# Nanobody design against a Clp R domain-containing protein

The target is a Clp R domain-containing protein from Cyanophyceae.

Target sequence: MLAQGESRHLRHNFVGTEQILLGLIAEGTSIAAITLNRHKVNLKNARIEVERIIGRGSDNVAEEIPFTPRAKQLLELSKKEADELGHNYVGTEHLLLGLIREGDGVGVKVLKKLGVDLQRLRNLVLRTISS

Starting nanobody, numbered sequentially: QVQLQESGGGLVQAGGSLRLSCAASGSTSGIVIVGWYRQAPGKLRELVAAIFSDGVAVYADSVKGRFTISRDNAKNTVYLQMNSLKAEDTAVYYCNAFKYASGNRYNYWGQGTQVTVSS

Predicted starting complex, target first:
């Protein structure tokens, strides 16, 4: 049973929950991007808040950039969200649900700083994908 | 098996108006979001407006106040009313629909309709 992720590029290039969030928004034709837009989250404002929280980038060059523990948990929770919905794939909507369910990473802090009510966002996503 | 047919594009003078239509046919049950995207030459496709099944609409900042998305459920048609058109609105406009069915998500695109705004 293979997940068909629209965010494959995201997993290759992003390592923290904030990078996963930015990737979801940058994938502008996705369910995640549209539902975030309904809550007034766009790439411009999200990038500004990410930079404020984690600061300037490191000057260190890493040969490999591992996922943070919270980002790994987000990915696992995303699979769980898909399974609980009976979906045969993991998409950006499940990654967004997983981000919300993880609850404590920089990605969620960005959403809260932008004024997003996470429970309302979760409800919107679930209503949207439950046809 | 959803087919999306755009219509209503064309050449219009700046300040003018056009109404785009996106008629959906086939297995349209389970469509949850219908949206309009546009792509100008050399640019990435960008969201213009989308409407959720509950009737709530979202708009790109560049079109807010000028464009209105609406839906006629009886006709399975989504409209984009474009007022006060500007040269920067020139693009191919695409209709998009997301559908959920049988544990899967389906993504459908129309063929696109050209909108050209002359000064």
């Amino acid at each position: 049973m293979l997940a068909q992720g629209e965010s494959r590029h995201l997993r290759h290039n992003f390592v923290g929950t904030e990078q996963i969030l930015l990737g979801l928004i940058a994938e502008g034709t996705s369910i995640a991007a549209i539902t975030l837009n309904r809550h007034k989250v766009n790439l411009k404002n999200a990038r500004i808040e990410v930079e404020r929280i984690i600061g300037r980038g490191s000057d260190n060059v890493a040969e490999e950039i591992p996922f943070t523990p919270r980002a790994k948990q987000l990915l696992e929770l995303s699979k769980k969200e898909a399974d609980e919905l009976g979906h045969n794939y993991v998409g950006t909507e499940h990654l967004l649900l997983g981000l919300i369910r993880e609850g404590d990473g920089v990605g969620v802090k960005v959403l809260k700083k932008l004024g997003v009510d996470l429970q309302r966002l979760r409800n919107l996503v679930l209503r949207t994908i439950s046809s | 098996q959803v087919q999306l047919q755009e219509s209503g594009g064309g050449l219009v003078q700046a300040g003018g108006s056009l109404r785009l239509s996106c008629a959906a046919s086939g297995s349209t049950s389970g469509i949850v979001i219908v949206g309009w995207y546009r792509q100008a030459p050399g640019k990435l496709r960008e969201l213009v407006a989308a409407i959720f099944s509950d009737g709530v609409a979202v708009y790109a900042d560049s079109v807010k106040g000028r464009f209105t998305i609406s839906r006629d459920n009886a006709k399975n048609t989504v409209y984009l009313q474009m007022n006060s058109l500007k040269a920067e609105d020139t693009a191919v406009y695409y209709c998009n629909a997301f559908k959920y069915a049988s544990g899967n998500r389906y993504n459908y695109w129309g063929q696109g309709t050209q909108v050209t705004v002359s000064s």

All structures and outcomes here are computed predictions, and none has been tested by experiment.

## 1. Ala50Ile

Ala50Ile makes predicted binding much weaker than in the starting design, which remains the template. This CDR2 alanine only grazes target Ile34, and the variant has no reliable modelled placement. There may be too little room for a branched side chain.

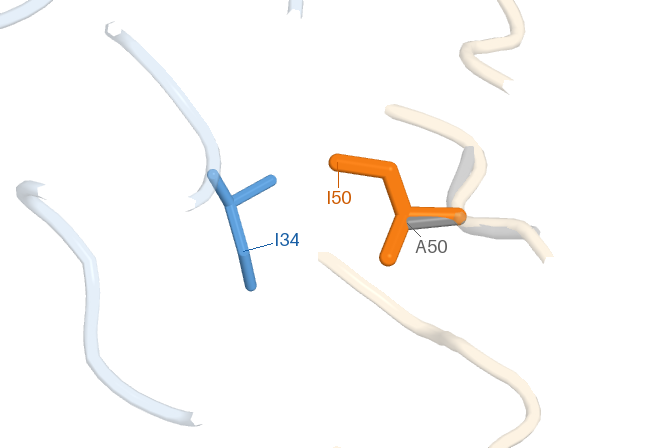
Ala50Ile beside target Ile34, overlaid on the template's pose, with the old side chain gray, the new one orange and target residues blue. Each close-up shows one of several predicted models, with close polar atoms joined by dashes; a bond that most other predictions lack is treated as absent in the text.

## 2. Tyr100Trp

With Tyr100Trp in CDR3, predicted affinity is essentially unchanged, and the template stays. Tyrosine lies against target Ile31, His87 and Ile129 and hydrogen-bonds to Glu93. Tryptophan keeps both isoleucines, trades His87 for Thr128 and bonds to Tyr89 instead. Elsewhere, binder Asp61 gains a hydrogen bond to target Asn42, while binder Phe52 and Phe98 lose target Thr128 and Ser30, respectively. These changes may cancel out.

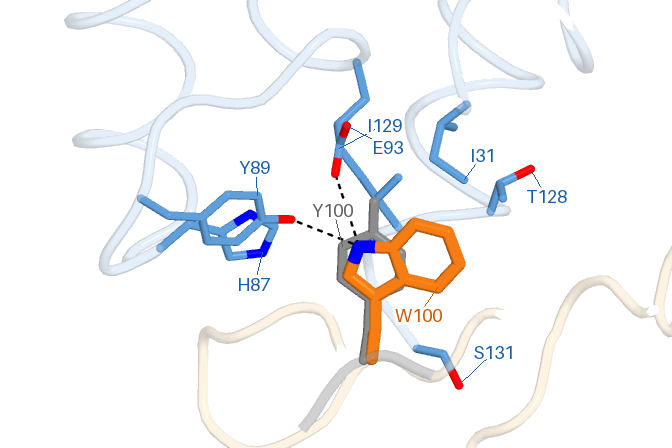
Tyr100Trp among target Ile31, His87, Tyr89, Glu93, Thr128 and Ile129.

## 3. Gly30Gln/Phe98Tyr/Gly103Tyr

Gly30Gln/Phe98Tyr/Gly103Tyr is predicted to bind worse than the template. CDR1 position 30 stays at the fringe, near target Ser131. In CDR3, Phe98 covers target Thr29, Ser30, Ile31 and Ile34, whereas tyrosine rests only on Ile31 and hydrogen-bonds to the Thr29 backbone. Binder Tyr103 gives up glycine's backbone bond with target Asn88 and meets His87, which binder Tyr100 no longer touches. Either CDR3 replacement could be costly.

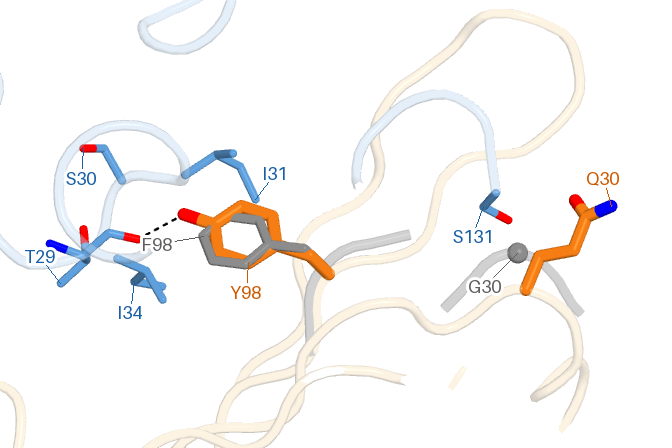
Phe98Tyr and Gly30Gln with target Thr29, Ser30, Ile31, Ile34 and Ser131.

## 4. Val34Thr/Ser102Gly/Asn107Ser

Val34Thr/Ser102Gly/Asn107Ser leaves predicted binding about level and is not kept. Binder positions 34 (CDR1) and 107 (CDR3) have no lasting target contact before or after, and position 102 only brushes target Asn88. That remoteness probably explains the tolerance.

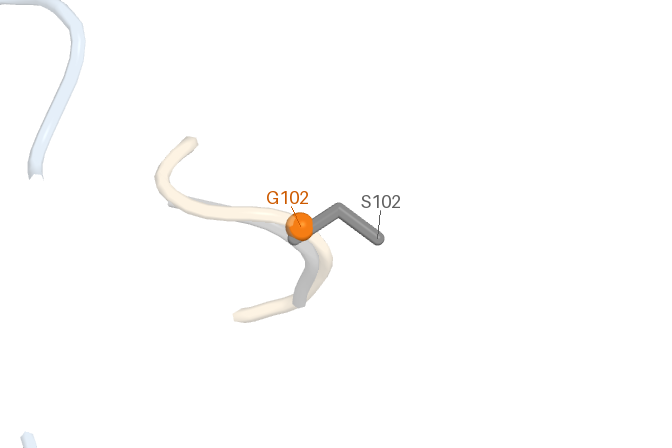
Ser102Gly, with no target residue near enough to draw.

## 5. Asp54Ser/Phe98Gly/Ser102Arg

Asp54Ser/Phe98Gly/Ser102Arg is a far poorer predicted binder, with no dependable docked position. It removes the charge that pairs CDR2 Asp54 with target Arg38 and Arg127, deletes the Phe98 ring and adds a large cation near target Asn88. Their separate effects cannot be told apart.

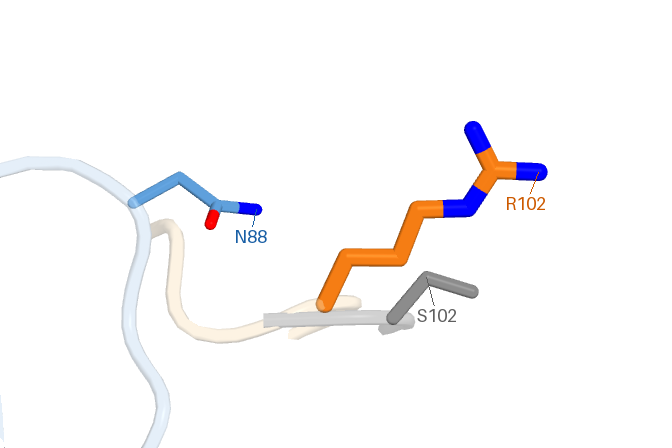
Ser102Arg near target Asn88, overlaid on the template's pose.

## 6. Asp54Phe

Predicted affinity falls sharply with Asp54Phe alone, and the modelled complex becomes uncertain. A neutral ring cannot replace aspartate's salt bridges to target Arg38 and Arg127, which suggests that this positive patch needs an opposite charge.

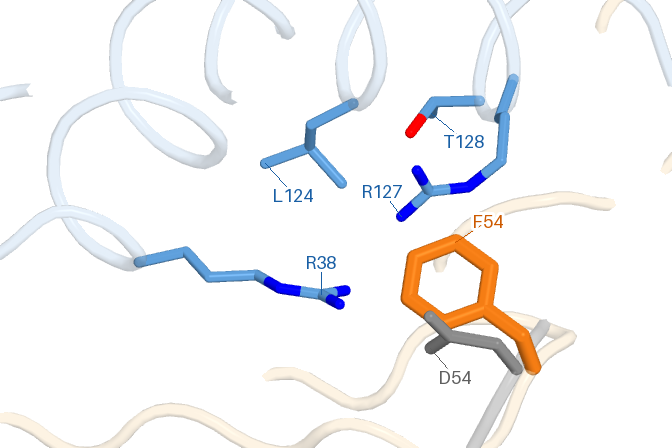
Asp54Phe overlaid on the template's pose, with target Arg38, Leu124, Arg127 and Thr128.

## 7. Phe98Gln

Phe98Gln is inferior to the template by the score. Glutamine keeps target Ile31 and hydrogen-bonds to the Thr29 backbone, but leaves Ser30 and Ile34. Binder Tyr100 also settles against target Glu93. These gains apparently do not repay the loss of a broad nonpolar face.

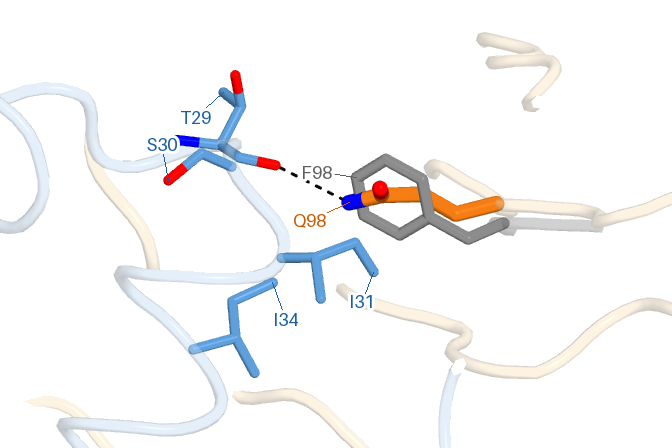
Phe98Gln with target Thr29, Ser30, Ile31 and Ile34.

## 8. Val32Tyr

Val32Tyr is predicted to bind much worse. The CDR1 valine sits against target Thr128 and Ser131, at the end of the target sequence, while the variant finds no trustworthy pose. A wide, rigid ring may fit badly there.

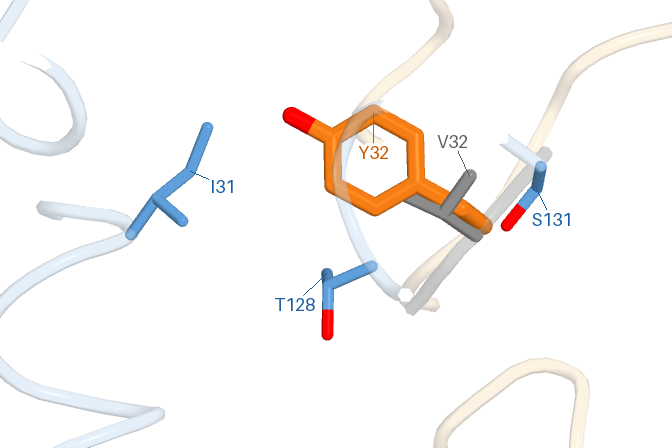
Val32Tyr near target Ile31, Thr128 and Ser131.

## 9. Asp54Leu

With Asp54Leu, predicted binding is far weaker and the nanobody's placement unresolved. Leucine resembles aspartate in shape but cannot form salt bridges with target Arg38 and Arg127. Lost charge is therefore a likelier common cause at position 54 than bulk.

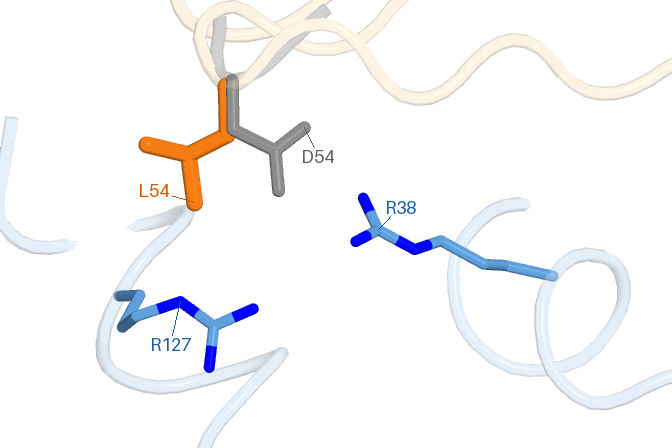
Asp54Leu overlaid on the template's pose, facing target Arg38 and Arg127.

## 10. Gly30Ser/Phe98Tyr/Arg105Tyr

Gly30Ser/Phe98Tyr/Arg105Tyr lowers predicted affinity steeply and yields no convincing complex. In the template, CDR3 Arg105 lies along target Ile31 and Tyr89 and forms a salt bridge with Glu93. Tyrosine cannot supply that charge, although the other replacements may share responsibility.

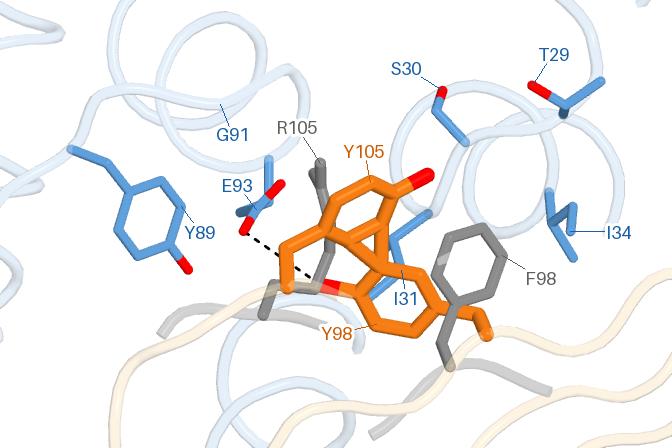
Arg105Tyr and Phe98Tyr with target Thr29, Ile31, Ile34, Tyr89 and Glu93.

## 11. Phe98Asp

Phe98Asp gives a poorer predicted binder. Aspartate retains only target Ile31, losing Thr29, Ser30 and Ile34, and binder Arg105 loses its salt bridge to target Glu93. A short, charged side chain seems ill suited to covering the isoleucines.

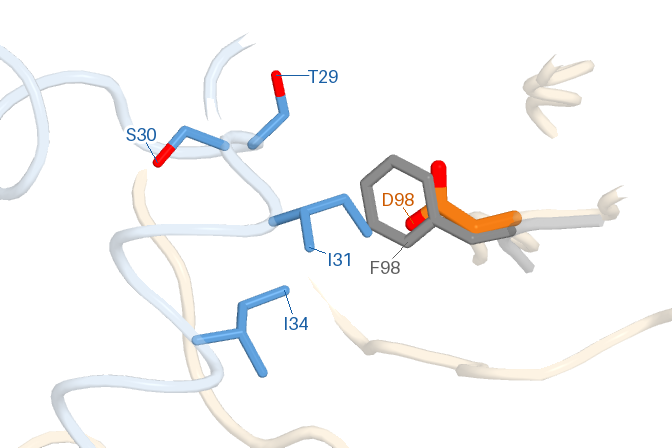
Phe98Asp beside target Thr29, Ser30, Ile31 and Ile34.

## 12. Phe52Tyr

Under Phe52Tyr, predicted binding is much weaker. The CDR2 phenylalanine nestles among target Ile34, Thr35, Arg38, Leu124 and Thr128, all in helices. Tyrosine keeps Ile34 and Arg38 and hydrogen-bonds to Thr35, but loses Leu124 and Thr128; binder Ile33 picks up target Ile31. The hydroxyl may shift the ring out of a snug, largely nonpolar site.

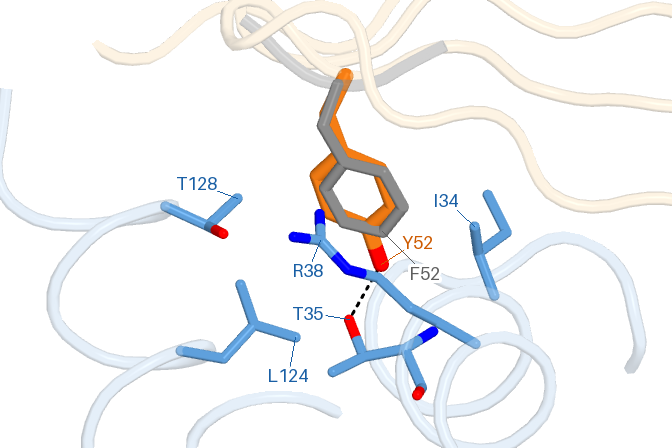
Phe52Tyr among target Ile34, Thr35, Arg38, Leu124 and Thr128.

## 13. Val32Arg

Val32Arg makes predicted binding stronger and becomes the template. Valine touches target Thr128 and Ser131; arginine keeps Thr128 and hydrogen-bonds to the backbones of Arg127, Thr128 and Ser130. Carbonyls at the end of a helix suit a positive hydrogen-bond donor, and a flexible side chain may reach them where tyrosine cannot. This apparently outweighs binder Phe52 losing target Thr128 and binder Tyr100 losing target His87.

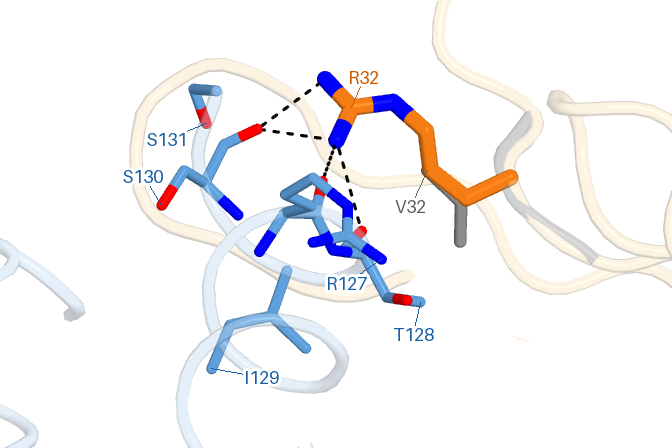
Val32Arg beside target residues Arg127 through Ser131.

## 14. Val58Ile/Gly103Asn/Arg105Tyr

Val58Ile/Gly103Asn/Arg105Tyr is far inferior by the score to the Arg32 template, and its docking is unreliable. It enlarges CDR2 Val58, which touches target Asn37 and Arg38, and replaces the glycine that bonds to the target's Asn88 backbone. As in step 10, it also removes the charge facing target Glu93, a plausible cause that neither step isolates.

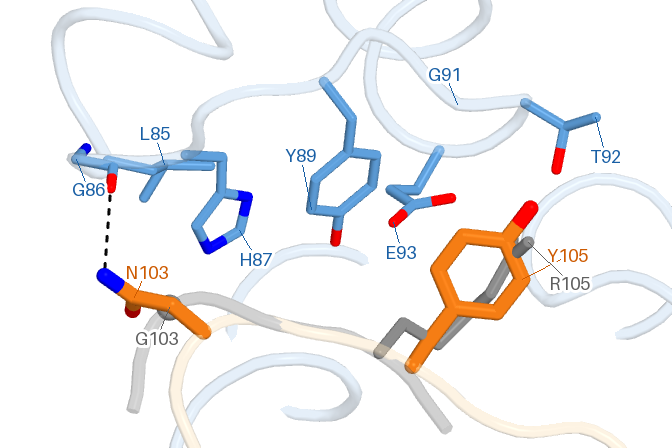
Arg105Tyr and Gly103Asn near target His87, Tyr89, Gly91 and Glu93.

## 15. Phe98Gln

On the Arg32 template, Phe98Gln lowers predicted affinity. Phenylalanine here spans target Ile31 and Ile34, but glutamine reaches only Ile31. In the binder framework, Tyr37 gains a hydrogen bond to the target's Thr29 backbone while Trp109 loses contact with that residue. As in step 7, reduced nonpolar coverage is the likely cost.

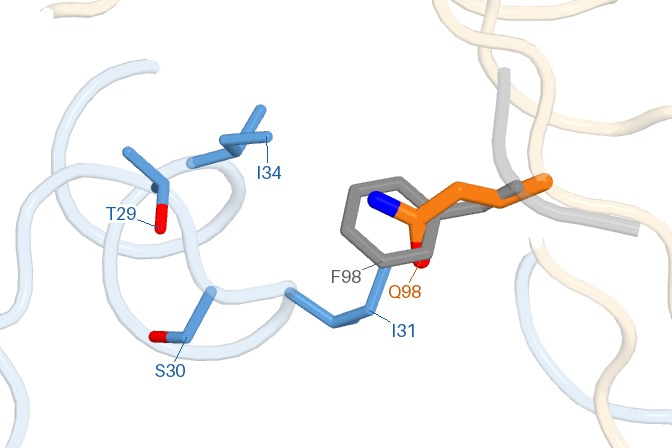
Phe98Gln on the Arg32 template, with target Thr29, Ser30, Ile31 and Ile34.

## 16. Tyr100Trp

Tyr100Trp, made on the Arg32 template, is predicted to bind better and is carried forward. Both rings contact target Ile31, Thr128 and Ile129, and the hydrogen bond moves from Glu93 to Tyr89. Binder Phe98 loses target Ile34. The larger ring may fill the site more fully, but the contacts do not explain why it helps here and not in step 2.

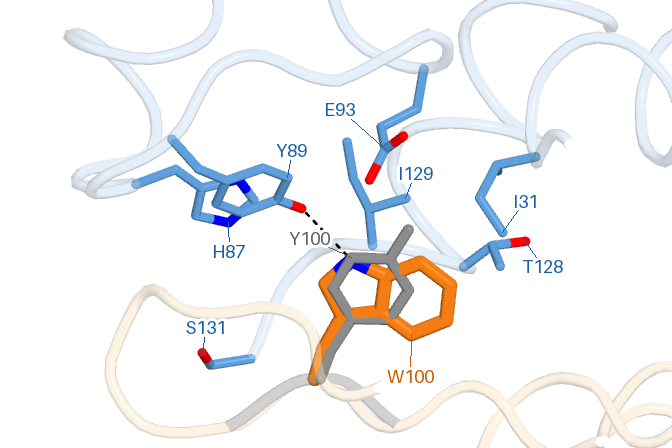
Tyr100Trp on the Arg32 template, among target Ile31, Tyr89, Glu93, Thr128 and Ile129.

## 17. Val34Met/Ala57Gly/Arg105Lys

With Val34Met/Ala57Gly/Arg105Lys, predicted affinity rises, and all three join the template. Binder positions 34 and 57 (CDR2) stay clear of the target. Lysine loses arginine's contact with target Ile31 but keeps Tyr89 and the Glu93 salt bridge, and binder Ala50 now rests against target Ile34. A subtle reshaping of the binder is possible, but no single replacement can be credited.

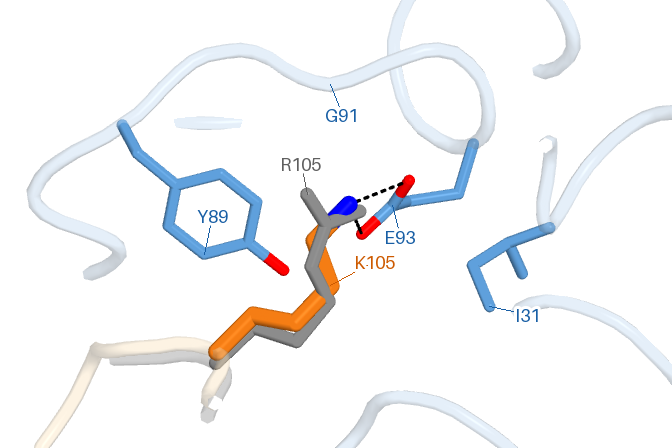
Arg105Lys with target Ile31, Tyr89, Gly91 and Glu93.

## What the predictions favor

The best design carries Val32Arg/Val34Met/Ala57Gly/Tyr100Trp/Arg105Lys. It is a far better predicted binder than the start, with a confidently modelled interface.

Final nanobody: QVQLQESGGGLVQAGGSLRLSCAASGSTSGIRIMGWYRQAPGKLRELVAAIFSDGVGVYADSVKGRFTISRDNAKNTVYLQMNSLKAEDTAVYYCNAFKWASGNKYNYWGQGTQVTVSS

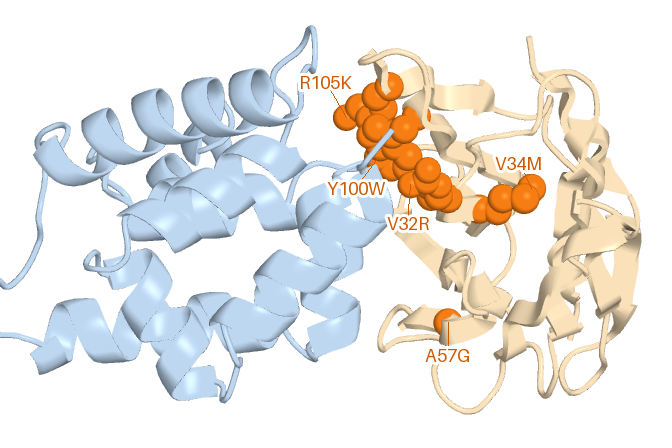
The final complex, with the target pale blue, the binder pale orange and side chains that differ from the start as orange spheres.

The predictions favor nonpolar cover for the target's helical face around Ile31, Ile34, Leu124 and Ile129. The binder provides it through phenylalanines at 52 and 98, Ile33, a small Ala50 and, with Arg32 present, tryptophan at 100.

Around this core they favor matched charges: binder Asp54 against target Arg38, lysine or arginine at 105 against target Glu93, and Arg32 reaching the target backbone near Thr128. Binder Gly103 keeps its backbone bond to target Asn88, though it is never tested alone.

The predictions argue against extra bulk at binder position 50, tyrosine at 32 or 52, hydrophobic replacements at 54 and polar ones at 98. At 52 and 98, new hydrogen bonds do not appear to make up for lost packing.